Mutating a minibinder against a cyanobacterial NusB/RsmB/TIM44 domain protein

The target was a NusB/RsmB/TIM44 domain-containing protein from Cyanophyceae.

Target sequence: MTSSNNPRQLAFLALQTIYRRGQFADIALDKHLNQMCLSPVDRRLATELVYGCVRRARSLDALIDQLAKKPANQQPPDLRIILHLGLYQLGYLTQIPAAAGVNTTVELARHSSLTGLTGLVNGILRQYLRQCSDQISPKAVPPEIVTSELVTSEPVTPKGHSPFFQGLDGLRIPPTN

Starting binder: SREERFRELVNAVAYFFFRLEQSPGDPEELIRLAKEELRKEGYTEEEIEEAFRIKEERRAARQ

All structures were computed models, and the binding outcomes drawn from them were predictions rather than measurements.

The first mutant changed P to S at binder position 24, and the predicted verdict was improved binding. Neither residue made steady contact with the target from this loop, so the contacts did not explain the gain, although serine may have let the loop between the first two helices relax. This mutant became the incumbent, the design on which further mutations were made.

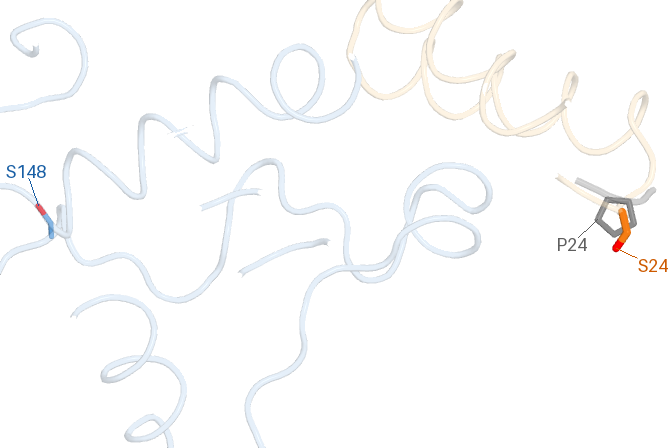
P to S at position 24 near target S148, with the old side chain in gray, the new one in orange and the target in blue. Dashes in these pictures mark polar contacts in a single prediction; only those that persist from model to model count as bonds in the text.

Once R to L at position 7, L to D at 38 and E to K at 41 were in the sequence, predicted affinity was far lower. In helix 1, L7 still lay against target G22 and F24 but lacked arginine's hydrogen bond to the G22 backbone. In helix 2, D38 lost a glancing contact with target R55, and K41 replaced a salt bridge to that arginine with a like charge. Either polar loss could have contributed, and the incumbent stayed.

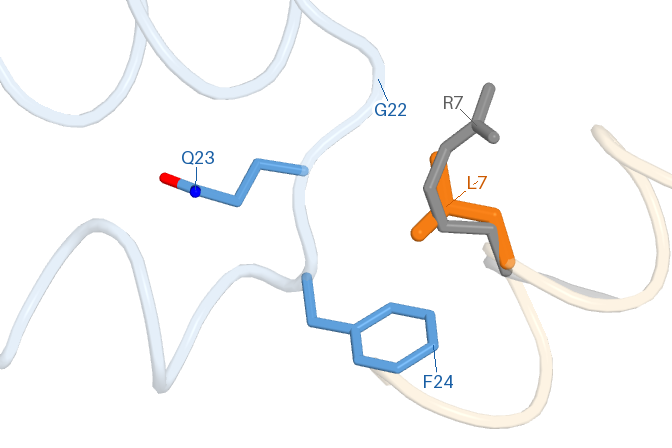
R to L at position 7, with target G22, Q23 and F24.

Introduced together, F to L at position 17, A to I at 34 and K to I at 55 improved modelled binding. Positions 17 and 34 had no lasting target contact before or after. In helix 3, I55 rested against target D26, where lysine had formed a salt bridge. The binder shifted, and its R62 gained a hydrogen bond to the D26 backbone, which may have helped. No mutation could be credited alone, and all three were carried forward.

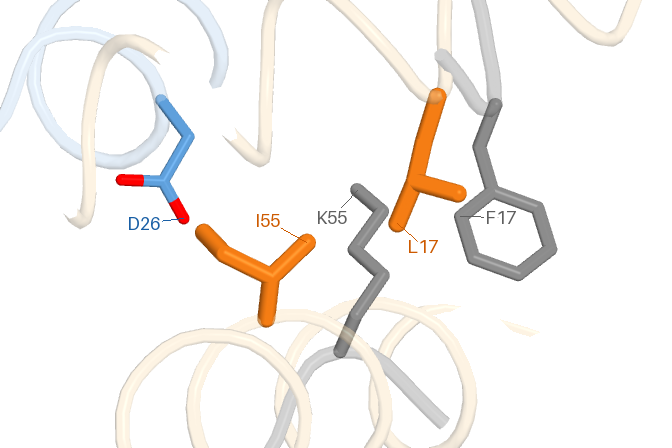
K to I at position 55 and F to L at 17, with target D26.

With R to A at position 19, L to F at 20 and I back to K at 55, the predicted interaction suffered greatly. R19 in helix 1 had paired with target E48 and leaned on target F164, whereas alanine reached neither. Position 20 stayed out of contact. K55 recovered its salt bridge to target D26, but binder R62 lost both its salt bridge and its hydrogen bond to that residue. The losses at the two arginines plausibly outweighed the recovery, and the mutant was dropped.

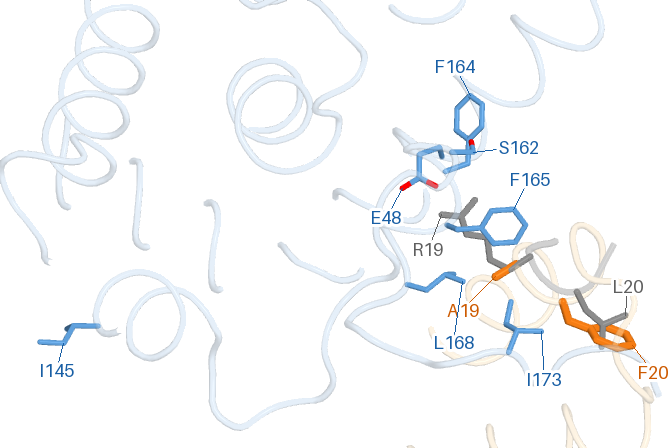
R to A at position 19 and L to F at 20, with target residues including E48, F164 and F165.

The next mutant carried R to K at position 5, E to D at 45 and E to R at 56, and its computed affinity was about on par with the incumbent's. None of these side chains engaged the target in either form, which probably explained why even the charge reversal at 56 was tolerated. None was kept.

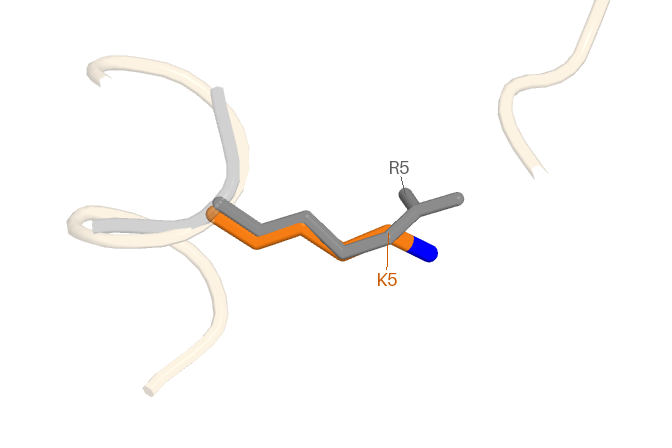
R to K at position 5, with no target residue close enough to draw.

For I to A at position 34, K to A at 40 and E to R at 56, binding was predicted to persist roughly unchanged. In the shifted complex, A34 in helix 2 met target L168 and binder R19 gained a salt bridge to target D169, while positions 40 and 56 remained unengaged. The added contacts brought no evident benefit, and the incumbent held.

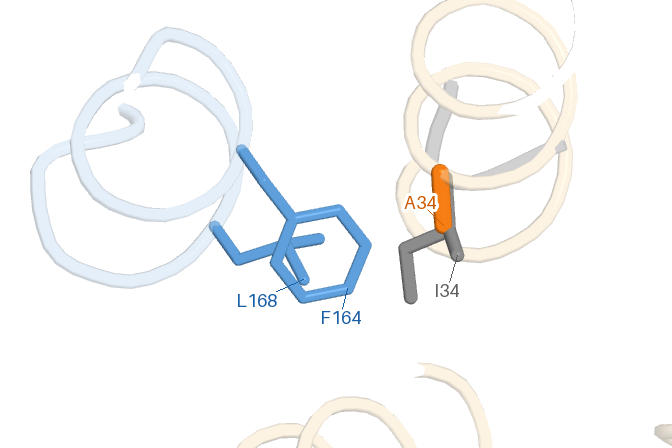
I to A at position 34, with target F164 and L168 and the old binder overlaid on the new pose.

The modelled verdict on E to D at position 45 alone was essentially unchanged binding. This mutation shortened a helix 3 side chain while preserving its charge, and neither acid had a steady partner on the target. The incumbent kept E45.

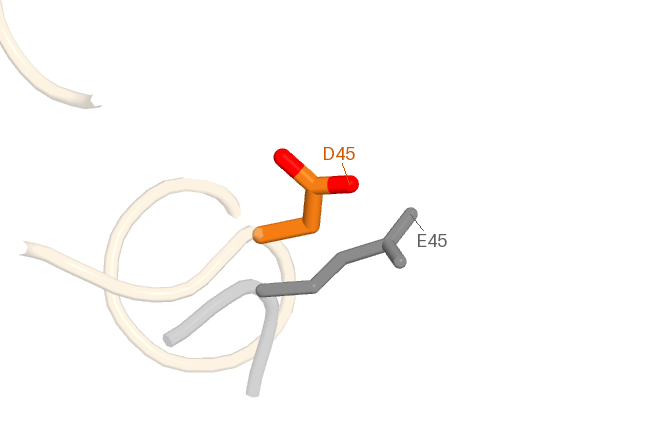
E to D at position 45, with no target residue near enough to show.

Once I to T at position 31, K to A at 40 and E to R at 56 were in place, expected affinity was about the same. The binder settled somewhat differently, but all three positions stayed clear of the interface, so there was apparently little to gain or lose there. The mutant was set aside.

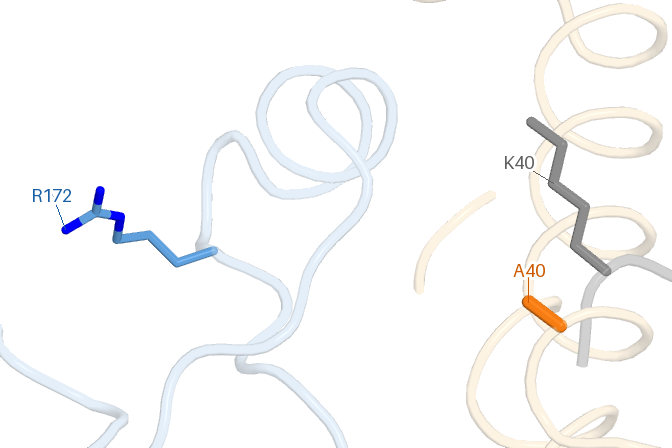
K to A at position 40, with target R172.

Introduced by itself, F to G at position 18 severely impaired predicted binding. The ring had extended from helix 1 onto a helical surface formed by target R44, T47, E48 and Y51, and glycine gave up all of that packing. As the binder moved, its Y15 also lost target R55, its I55 lost target D26, and its R62 lost the hydrogen bond to the D26 backbone. This single mutation marked F18 as a likely anchor, although glycine may also have weakened the helix. F18 was retained.

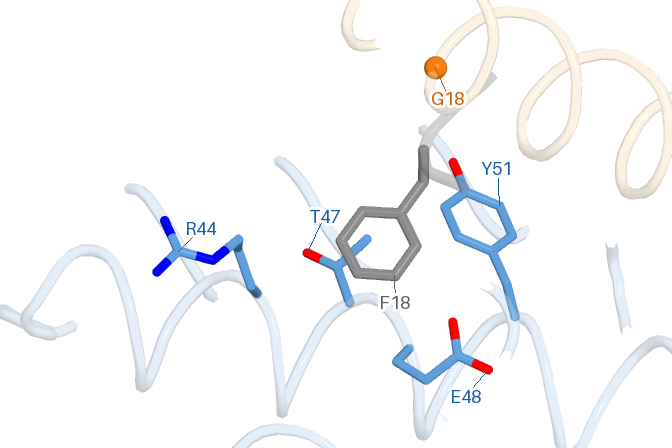
F to G at position 18, with target R44, T47, E48 and Y51.

With E to D at position 8, F to R at 18 and R to P at 62, the computed interaction suffered badly. The shorter D8 no longer reached its salt-bridge partner, target R58. R18 touched target T47 and Y51 but not R44 or E48, covering less than the ring had. At the end of helix 3, proline removed the salt bridges to target D26 and D30 and the hydrogen bond to the D26 backbone. Each mutation cost contacts, so the blame could not be apportioned, and the incumbent stood.

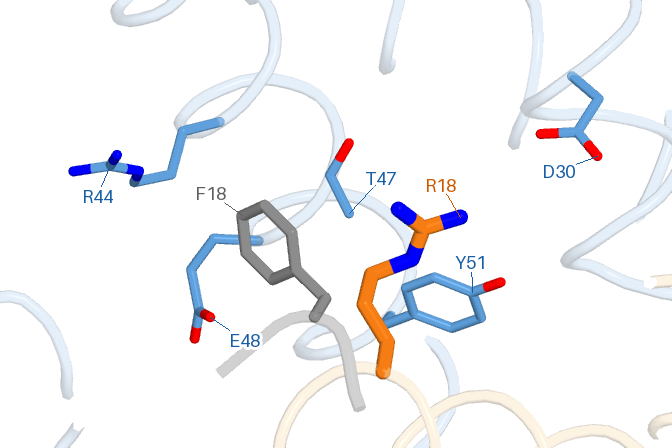
F to R at position 18, with target D30, R44, T47, E48 and Y51.

A mutant combining R to K at position 5, I to A at 34 and E to R at 56 came out about level with the incumbent in predicted affinity. None of these sites held a steady target contact before or after. Binder R62 lost its hydrogen bond to the backbone of target D26, suggesting that this bond was dispensable. The incumbent remained.

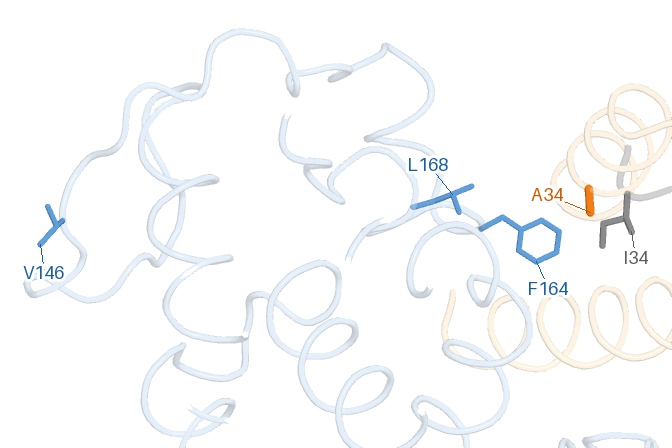
I to A at position 34, with target V146, F164 and L168.

For I to T at position 31, I to A at 34 and K to A at 40, binding was predicted to improve. All three lay in helix 2, and only A34 so much as grazed the target, at F164. The clearer change came in helix 1, where Y15 now lay against target E48 and hydrogen-bonded to both E48 and target Y88. Smaller helix 2 side chains may have allowed the binder to reseat. Each mutation had already appeared in a combination that made little difference, so the gain could be assigned only to the set, which became the new incumbent.

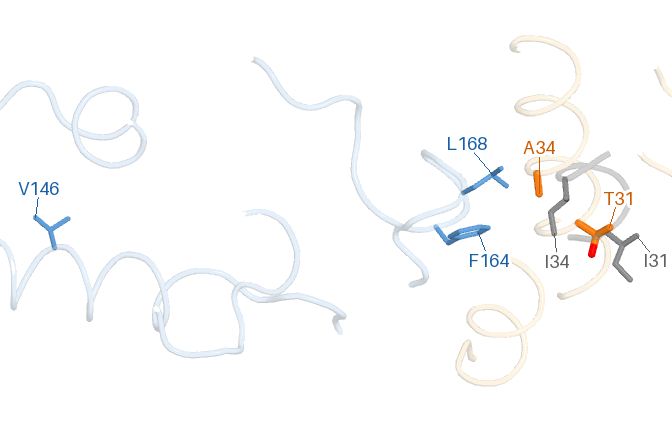
I to A at position 34 and I to T at 31, with target V146, F164 and L168.

The computed verdict on A to S at position 14, R to K at 19 and S to K at 24 was little change in binding. S14 remained small enough to sit against target Y51, K19 preserved the salt bridge to target E48, and loop position 24 stayed free. Binder Y15 exchanged its hydrogen bonds to target E48 and Y88 for one to target R56. Similar size at 14 and the same charge at 19 seemed sufficient, but the mutant was not adopted.

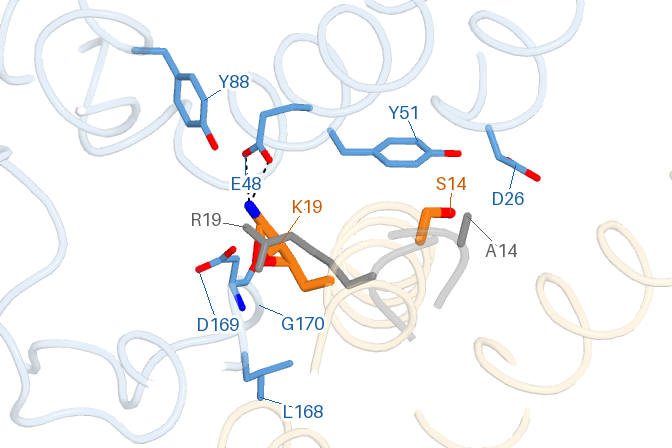
R to K at position 19 and A to S at 14, with target residues including E48, Y51 and Y88.

Once A to E at position 12, L to M at 38 and R to V at 58 were in the binder, modelled affinity was much lower. E12 gained a salt bridge to target R55 and contacts with target F164, F165 and L168, and M38 also reached F165. However, binder R58 had lain across target F24 and I27 while pairing with D26, and valine only brushed D26 and I27. Binder Y15 also lost its hold on target E48 and G52. Removing the arginine, crowding position 12 or both may have unseated the binder, and the mutant was discarded.

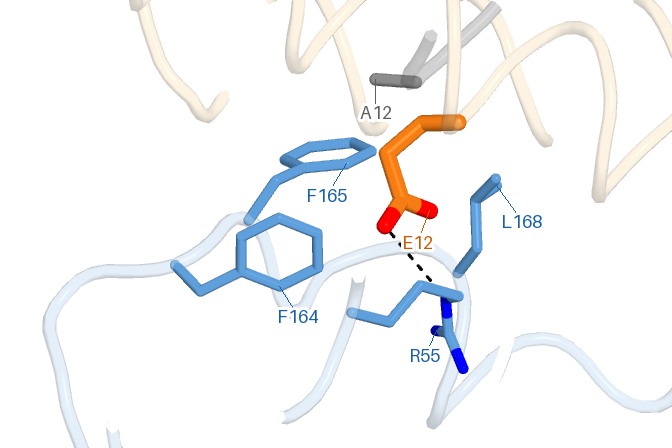
A to E at position 12, with target R55, F164, F165 and L168.

When introduced together, Y to F at position 15, E to P at 45 and I to Q at 55 had no clear effect on predicted binding. Lacking the hydroxyl, F15 lost the hydrogen bonds to target E48 and Y88, but it still nestled against target E48, Y51, G52 and R55 and added F164. Q55 hydrogen-bonded to target D26, and P45 made no steady contact. The ring at 15 probably mattered more than its hydroxyl, unless Q55 compensated. The incumbent was kept.

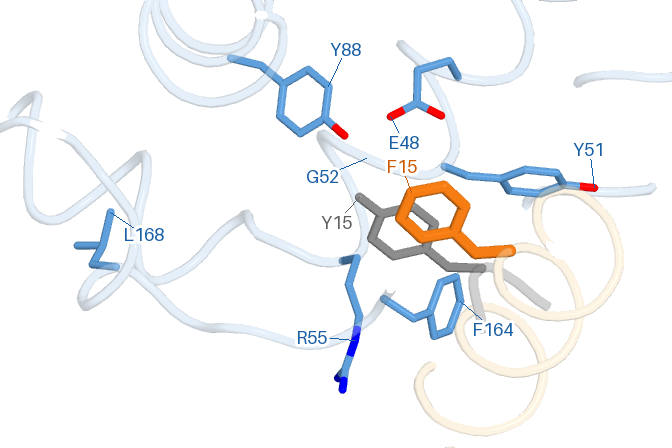
Y to F at position 15, with target residues including E48, Y51, G52, R55 and Y88.

With L to P at position 30, the predicted interaction was largely unaffected. Leucine had no steady target contact in the incumbent, whereas proline touched target G167 and L168. Proline often disrupts helices, but a site early in helix 2 may have accommodated it. The mutation was not carried forward.

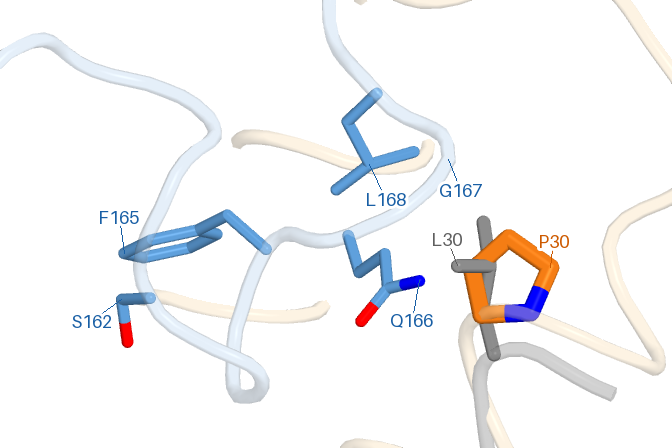
L to P at position 30, with target residues including G167 and L168.

The best design overall was the incumbent established by the mutations at 31, 34 and 40, and it was predicted to bind far better than the start. It carried F to L at position 17, P to S at 24, I to T at 31, K to A at 40 and K to I at 55, with position 34 back at its original alanine.

Final binder: SREERFRELVNAVAYFLFRLEQSSGDPEELTRLAKEELRAEGYTEEEIEEAFRIIEERRAARQ

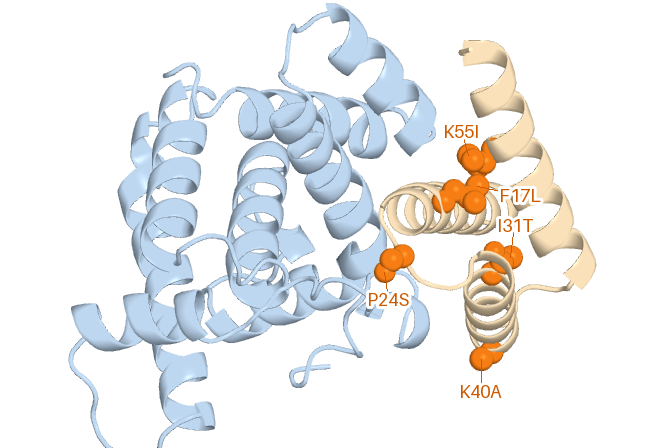
The whole final complex, with the target in pale blue, the binder in pale orange and side chains that differ from the start as orange spheres.

Against this target, the predictions favored aromatic rings on binder helix 1: F18 against target R44, T47, E48 and Y51, and Y or F at 15 against target Y51, G52 and R55. Around them, the favored designs had small residues at 12 and 14 and R or K at 19 for target E48. Binder V10, N11 and F16 also made contacts but were never varied.

Long, complementary charged side chains completed the modelled interface. Binder R7 bonded to the backbone of target G22, binder E8 paired with target R58, and binder E37 and E41 paired with target R55. Binder R58 and R62 served the acidic patch at target D26 and D30, while position 55 could be an uncharged I or Q.

The predictions argued most directly against removing the ring at 18. Combinations that stripped arginine from 7, 19, 58 or 62 for a nonpolar residue also fared poorly, and these included shortening E8, reversing the charge of E41 and enlarging A12. Predicted gains came mostly with mutations outside the direct interface that left these main contacts in place.